# Nanobody substitutions against a SPOR domain-containing protein

This site on a SPOR domain-containing protein mixes aromatic and aliphatic side chains with lysine, arginine and aspartate. A binder has to cover the greasy groups without stranding nearby charges away from water. All structures and outcomes here come from computation, and none has been measured.

Target sequence: MPAATKVAAENTKTKPAAKNAKTKLADADEPKSKGKKKKNPKATYAIQVGAFKDKSLASDWVKKMQSRFGEHLTDSTTQIAKNDNGWYRTRFATLTKEQAAAACKSISAKHLDCMVIKPEA

Starting nanobody (VHH): QVQLQESGGGLVQAGGSLRLSCAASGRTSSIYSVGWFRQAPGKEREFVATILRILDFTYYTDSVKGRFTISRDNAKNTVYLQMNSLKPDDTAVYYCAATLRRSTGFTDLGAYQYWGQGTQVTVSS

The predicted pose of the binder on its target:
């Protein structure tokens, strides 16, 4: 489990619903600059905004979150990664600590789950 | 305490359309998610589509994507399922369900607290 304590809200799926080959899992752990900006060495944080048993659902959720909260996520890197238990964790990486905290504050104010993910030691 | 009533089911030929309605009463402003589920004879009840109140987020099972559209009318406290290009495999009792709890399990039957009684959809070939 990530160092952040929140297991993304329980998914009590009784049955897988979708088998979309939507978008491939993001493997880019390296930050990517937009507009040729230099890499920010403090942009080592992420936020986690959900976990899903269905990859297609995770992808659709990430797109909705980007659309709704784009002001906080402009320079972020999207990550959808399956853990050993079969859950697709949905994260926006390449954030500073302050950016991650601000993003989660905004998301939580809309009654949505958000968890700041610290860099690995 | 939410009550749900489905309507709009019936018999239709393959390729046809139906619109199901799910009218909600009671604590409707507290509803987080409404889902449609269906159960064909001899099969488990399965997820069809969901709509969240807060994000305008919708999600569909693969077999209905592009054919079914879920929507809501908050003034009428009603969620709709527009079903186009119907196939015999869509034959089932359709149930709407609602939950007041925020969770990412909105495709799972176990996440839903309130259920309607169901409306029959029969698609003939």
């Amino acid at each position: 489990m990530p160092a952040a304590t929140k297991v993304a809200a329980e998914n009590t799926k009784t049955k897988p619903a979708a088998k979309n080959a939507k978008t491939k899992l993001a493997d880019a752990d390296e930050p990517k600059s937009k507009g040729k900006k230099k890499k920010n060495p403090k942009a080592t944080y992420a936020i986690q905004v959900g976990a899903f048993k269905d990859k297609s659902l995770a992808s659709d959720w990430v797109k909705k979150m980007q659309s709704r909260f784009g002001e906080h996520l402009t320079d972020s890197t999207t990550q959808i990664a399956k853990n050993d238990n079969g859950w697709y964790r949905t994260r926006f990486a390449t954030l500073t600590k302050e950016q991650a905290a601000a993003a989660c504050k905004s998301i939580s104010a809309k009654h949505l789950d958000c968890m700041v993910i610290k860099p690995e030691a | 305490q939410v009550q749900l009533q489905e309507s709009g089911g019936g018999l239709v030929q393959a390729g046809g359309s139906l619109r199901l309605s799910c009218a909600a009463s009671g604590r409707t402003s507290s509803i987080y998610s409404v889902g449609w589920f269906r159960q064909a004879p001899g099969k488990e009840r399965e997820f069809v589509a969901t709509i969240l109140r807060i994000l305008d987020f919708t999600y569909y099972t693969d077999s209905v994507k592009g054919r079914f559209t879920i929507s809501r009318d908050n003034a009428k406290n009603t969620v709709y399922l527009q079903m186009n290009s119907l196939k015999p495999d869509d034959t089932a009792v359709y149930y709407c369900a609602a939950t007041l709890r925020r969770s990412t399990g909105f495709t799972d039957l176990g996440a839903y607290q309130y259920w309607g009684q169901g409306t029959q959809v029969t698609v003939s070939s």

Numbering is sequential along each chain rather than following an antibody scheme. Substitutions are always in the binder. Each mutant is built on and compared with the template, the best design up to that point.

## F57E + T107M + L109R

The binder's Phe57, in CDR2, rests against Leu57, Asp60, Trp61 and Lys64 of a target helix. In CDR3, Thr107 grazes target Leu57, and Leu109 has no lasting contact.

On the model's reading, this combination is a large loss for binding. No reliable pose emerges. Replacing a well-packed ring with a carboxylate is the obvious suspect, but this mutant cannot separate the three changes.

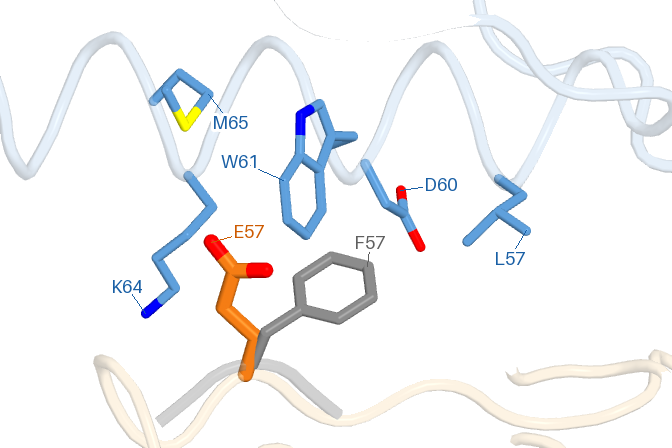
F57E beside target Leu57, Asp60, Trp61 and Lys64, with the old side chain gray, the new one orange and the target's residues blue. Throughout, dashed lines are the polar contacts of just the one model drawn; the text goes by what most predictions agree on, which may be fewer bonds.

## Y32N + L55K + S103A

Tyr32 in CDR1 brushes target Trp61 and Leu112. Leu55 in CDR2 packs against both, as well as target Lys64 and Arg68, and hydrogen-bonds to Lys64 through its backbone. Ser103 in CDR3 has no regular partner.

The set appears strongly detrimental to predicted binding. The binder moves, leaving Asn32, Lys55 and Ala103 only glancing contacts with target His111, Arg68 and Asp113, respectively. Its Phe57 loses target Leu57 and Asp60, although its Arg53 and Ile54 find new contacts. Lysine plausibly suits a greasy spot flanked by positive charges poorly, though the other substitutions may contribute.

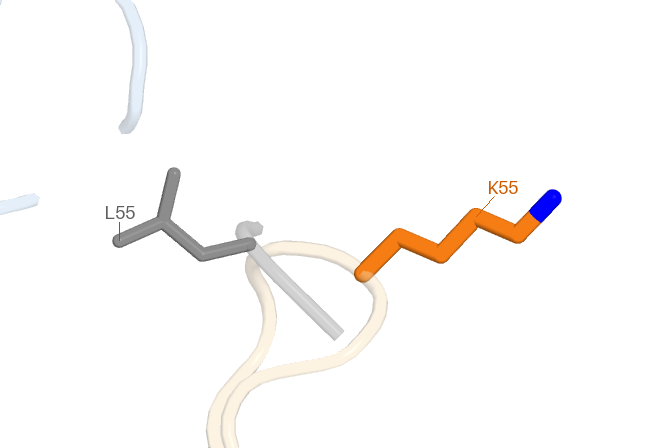
L55K, with no target residue near enough to be drawn.

## G105R + A111G

Neither Gly105 nor Ala111, both in CDR3, touches the target consistently.

Adding this pair should make binding tighter, according to the prediction, and the mutant becomes the template. Arg105 just reaches target Trp87, while Gly111 stays out of contact. The binder's Asp56 gains a backbone hydrogen bond to target Lys64, but hydrogen bonds from Tyr59 to target Asp54 and from Arg102 to the target's His111 backbone disappear. These contacts do not clearly explain the gain.

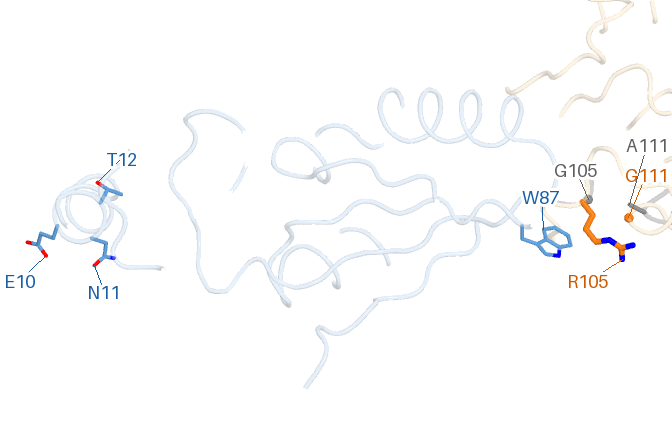
G105R + A111G, with target Glu10, Asn11, Thr12 and Trp87.

## F57E

Here Phe57 changes alone, from a position where it still covers target Leu57, Asp60, Trp61 and Lys64.

The substitution sharply reduces predicted affinity, and the model settles on no dependable pose. This change is therefore enough by itself to disrupt the modelled complex. Glutamate might pair with the target's Lys64, but it probably cannot replace the ring's nonpolar surface and would sit close to the like charge of Asp60.

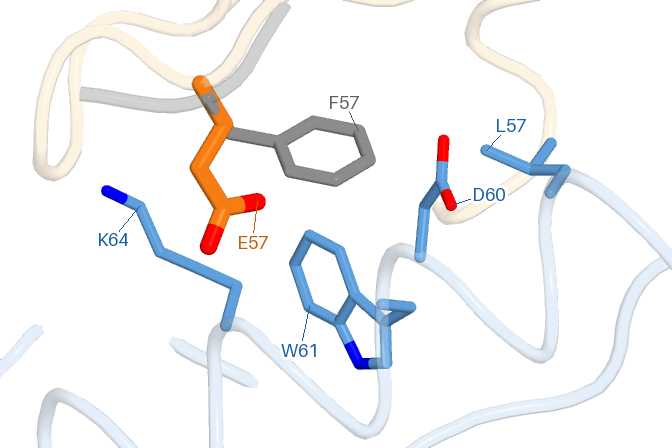
F57E among target Leu57, Asp60, Trp61 and Lys64.

## L55I

The binder's Leu55 lies against target Trp61, Lys64, Arg68 and Leu112.

The prediction for L55I is a better binder, and it is carried forward. In a shifted pose, Ile55 keeps Trp61 and Leu112, and the binder's neighboring Ile54 now also packs on Leu112. Isoleucine is similarly hydrophobic but branches nearer the backbone, which may seat the loop better on this nonpolar pair despite touching fewer residues itself.

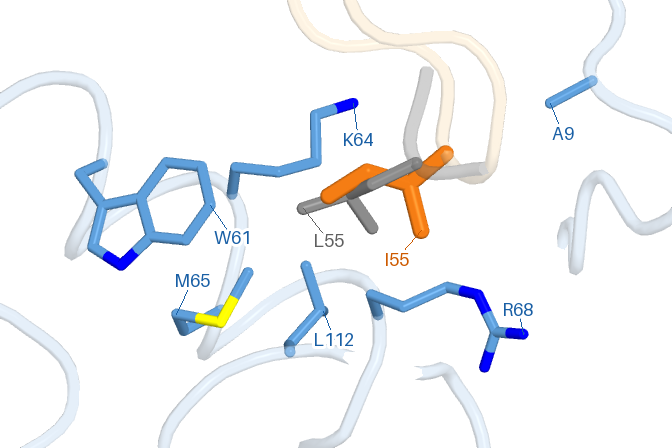
L55I with target Trp61, Lys64, Met65, Arg68 and Leu112.

## L52Y + F57Y + R102W

In CDR2, Leu52 contacts target Trp61, and Phe57 occupies its place on the helix. Arg102 in CDR3 packs against target His111 and Leu112 and forms a salt bridge with target Asp113.

By the model's account, these substitutions are a major loss for binding, with no trustworthy pose. All three add bulk at existing contacts, and tryptophan cannot form the salt bridge. Crowding, lost charge pairing or both could be responsible.

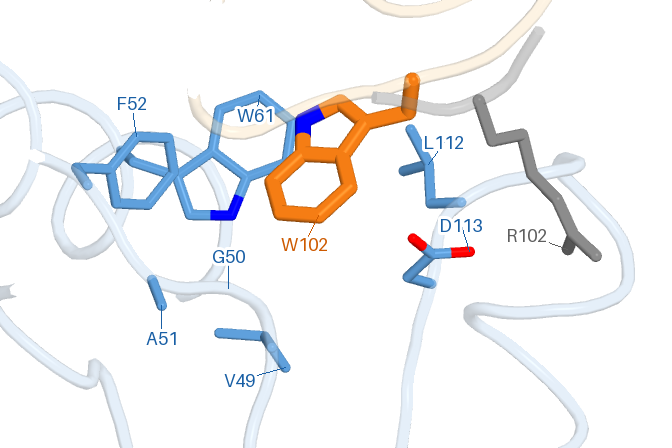
R102W with target Ala51, Phe52, Trp61, Leu112 and Asp113.

## Y59N + R102Q + T107F

Tyr59 in CDR2 packs along target Ser56, Leu57 and Asp60, hydrogen-bonding to Ser56 and the Leu57 backbone. Arg102 pairs with target Asp113, and Thr107 skims target Leu57.

This group appears highly detrimental to predicted binding, and the complex cannot be placed with confidence. Asparagine lacks tyrosine's reach, glutamine lacks arginine's charge, and phenylalanine needs more room than threonine. Both mutants that replace Arg102 fare badly, but neither isolates its role.

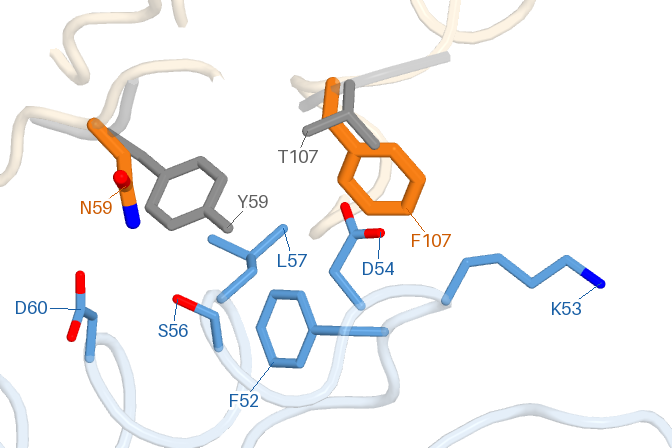
Y59N + T107F near target Phe52, Asp54, Ser56, Leu57 and Asp60.

## L100T

Leu100 in CDR3 makes no persistent contact with the target.

Introducing L100T should leave predicted binding about the same, so the template stands. Thr100 also stays clear of the target, which probably explains why a smaller, more polar residue is tolerated.

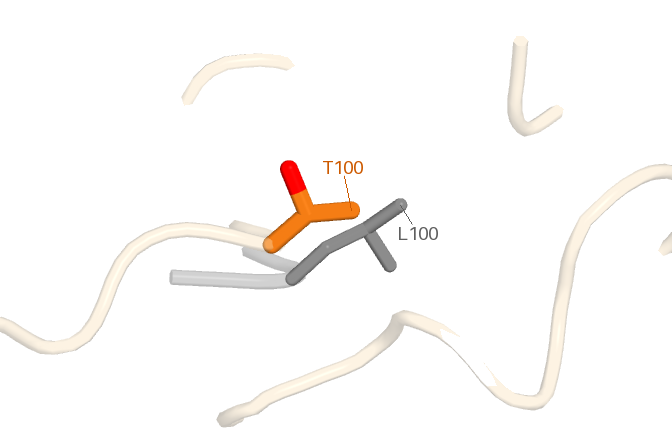
L100T, with no target residue within drawing range.

## Y32F

The template's Tyr32 packs against target Leu112.

The Y32F substitution is essentially neutral for predicted affinity and is not kept. The pose changes, yet Phe32 maintains the same contact. The ring seems sufficient here, with the hydroxyl adding little.

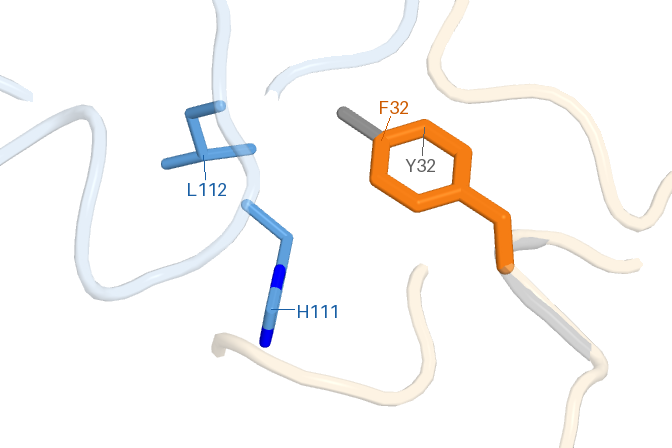
Y32F beside target His111 and Leu112.

## L52V + I54V + Q113D

In CDR2, Leu52 meets target Trp61, and Ile54 meets target His111 and Leu112. The binder's Gln113, in CDR3, has no stable contact.

The model's verdict is a better binder, which becomes the template. Val52 only grazes Trp61, Val54 retains Leu112, and the binder's new Asp113 remains out of contact. As the pose adjusts, Ile55 gains packing on target Lys64 and Arg68 and a backbone hydrogen bond to Lys64. Smaller side chains may let CDR2 settle closer to the helix, though no single substitution can be credited.

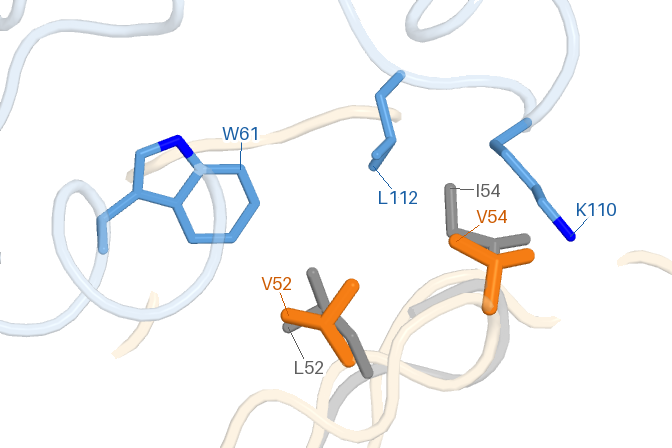
I54V + L52V with target Trp61, Lys110 and Leu112.

## Y32R + V54M + T107A

The binder's Tyr32 and Val54 both rest on target Leu112, while Thr107 lightly touches target Leu57.

As modelled, the trio is a heavy loss for binding. The binder repositions, with Arg32 hydrogen-bonding to target His111 and Met54 packing on target Lys110 and His111. Ala107 still grazes Leu57. Gone are Arg102's salt bridge, Asp56's backbone hydrogen bond and the packing of the binder's Phe106 on target Leu57. The longer side chains may draw the binder away from Leu112 toward a poorer fit.

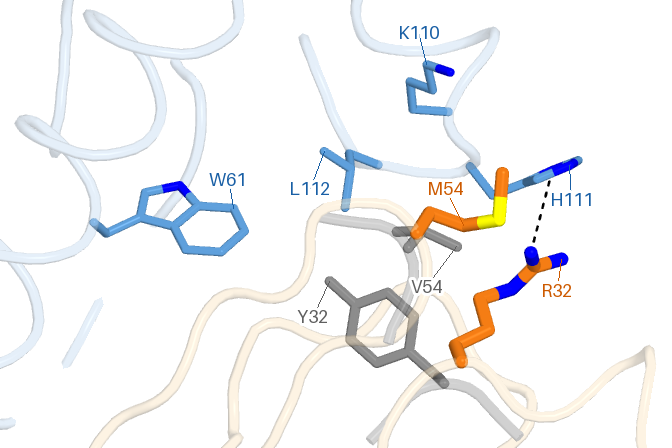
V54M + Y32R with target Trp61, Lys110, His111 and Leu112.

## G110D

Gly110 in CDR3 has no consistent target partner.

G110D appears inconsequential for predicted binding and is not adopted. The aspartate brushes target Ala3 and Ala4, probably too peripheral a contact to matter.

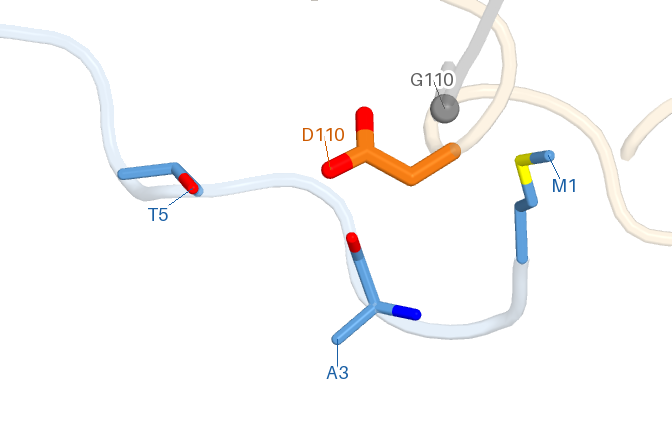
G110D near target Met1, Ala3 and Thr5.

## Y32I + I55V + D56Y

Tyr32 contacts target Leu112. Ile55 packs on target Trp61, Lys64, Arg68 and Leu112, and the backbones of Ile55 and Asp56 both hydrogen-bond to Lys64.

Making these changes should leave binding much weaker in the model. In the altered pose, Ile32 sits on target His111. Val55 adds target Phe69 but loses Lys64, while Tyr56 keeps its backbone bond. The binder's Thr104 gains target Trp61 but loses its hydrogen bond to the target's Ala51 backbone, and Phe106 leaves target Leu57. Changes in CDR1 and CDR2 thus seem to unsettle CDR3, though which is responsible is unclear.

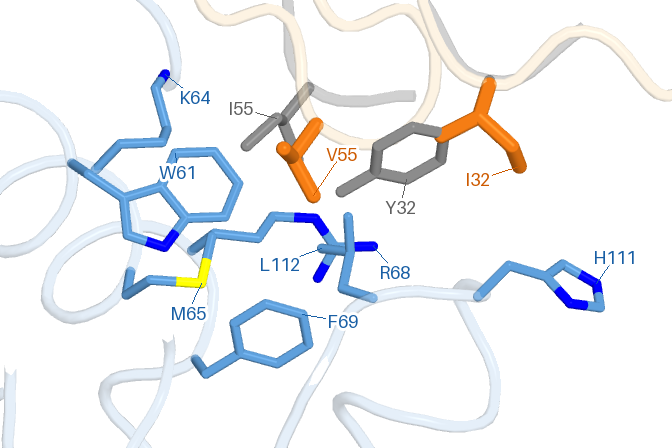
I55V + Y32I with target Trp61, Lys64, Arg68, Phe69, His111 and Leu112.

## D108L

Asp108 in CDR3 does not steadily engage the target.

The D108L substitution reduces predicted affinity. Leu108 packs on target Phe52, Leu57 and Trp61, and the binder's Leu109 also reaches Leu57. However, the pose moves, Arg102 stops packing on target Leu112 and Asp113, and Asp56 loses its backbone hydrogen bond. The leucine may be competing for a patch that the binder's Phe106 already serves.

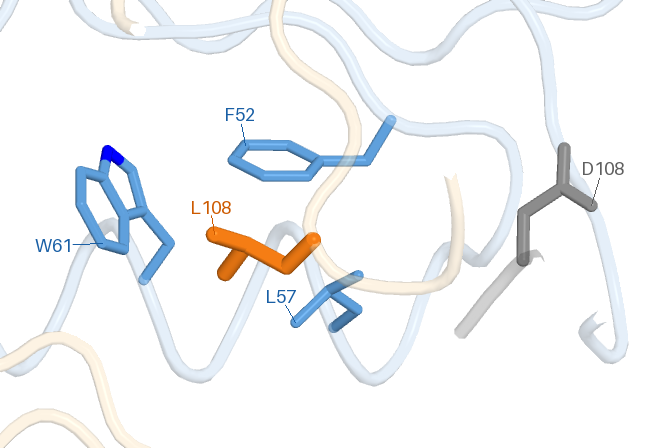
D108L against target Phe52, Leu57 and Trp61.

## S33A + G110D

Ser33 in CDR1 and Gly110 in CDR3 both lack regular target contacts.

For this pair the prediction is no real change in binding, and the template is retained. Neither new residue engages the target. The backbone hydrogen bond from the binder's Asp56 to target Lys64 disappears, suggesting that it is dispensable.

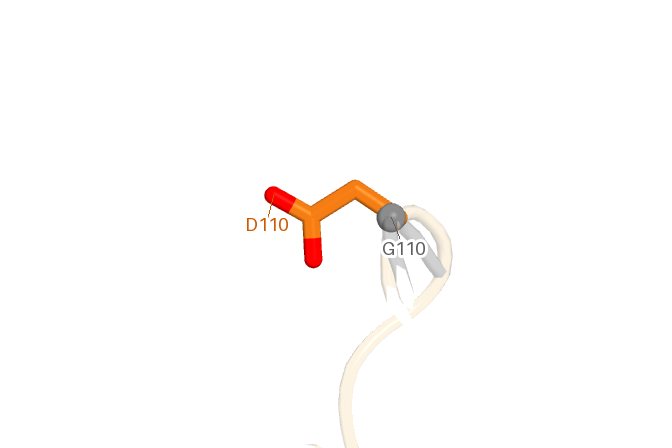
G110D, shown without any target residue close by.

## Resulting design

The best design carries L52V + I54V + L55I + G105R + A111G + Q113D. It is predicted to bind far better than the starting nanobody, through a confidently modelled interface.

Final sequence: QVQLQESGGGLVQAGGSLRLSCAASGRTSSIYSVGWFRQAPGKEREFVATIVRVIDFTYYTDSVKGRFTISRDNAKNTVYLQMNSLKPDDTAVYYCAATLRRSTRFTDLGGYDYWGQGTQVTVSS

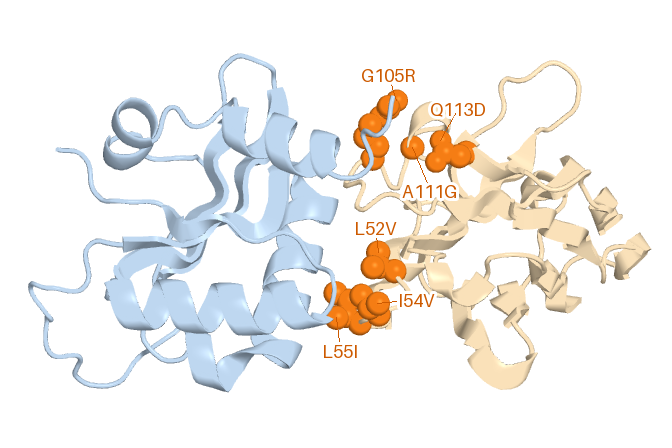
The final complex, with the target pale blue, the binder pale orange and side chains that differ from the start as orange spheres.

## What the target asks of a binder

The predictions favor nonpolar coverage of the target's Trp61, Leu57, Phe52 and Leu112. Binder Phe57 and Phe106 supply rings, with direct evidence for the importance of Phe57. Isoleucine is preferred to leucine at binder position 55, compact valines fit at 52 and 54, and either tyrosine or phenylalanine serves at 32.

Around this core, the favored design pairs Tyr59 with target Ser56, Thr104 with the target's Ala51 backbone, and Arg102 with target Asp113, although none of these binder residues is tested alone. Binder positions 33, 100 and 110 tolerate the substitutions tried.

The predictions argue against glutamate at binder position 57 and leucine at 108. Less directly, they discourage lysine at 55, bulkier residues at 52 and 54, and loss of the ring at 32 or the charge at 102. New hydrophobic contacts seem worthwhile only when the existing ones survive.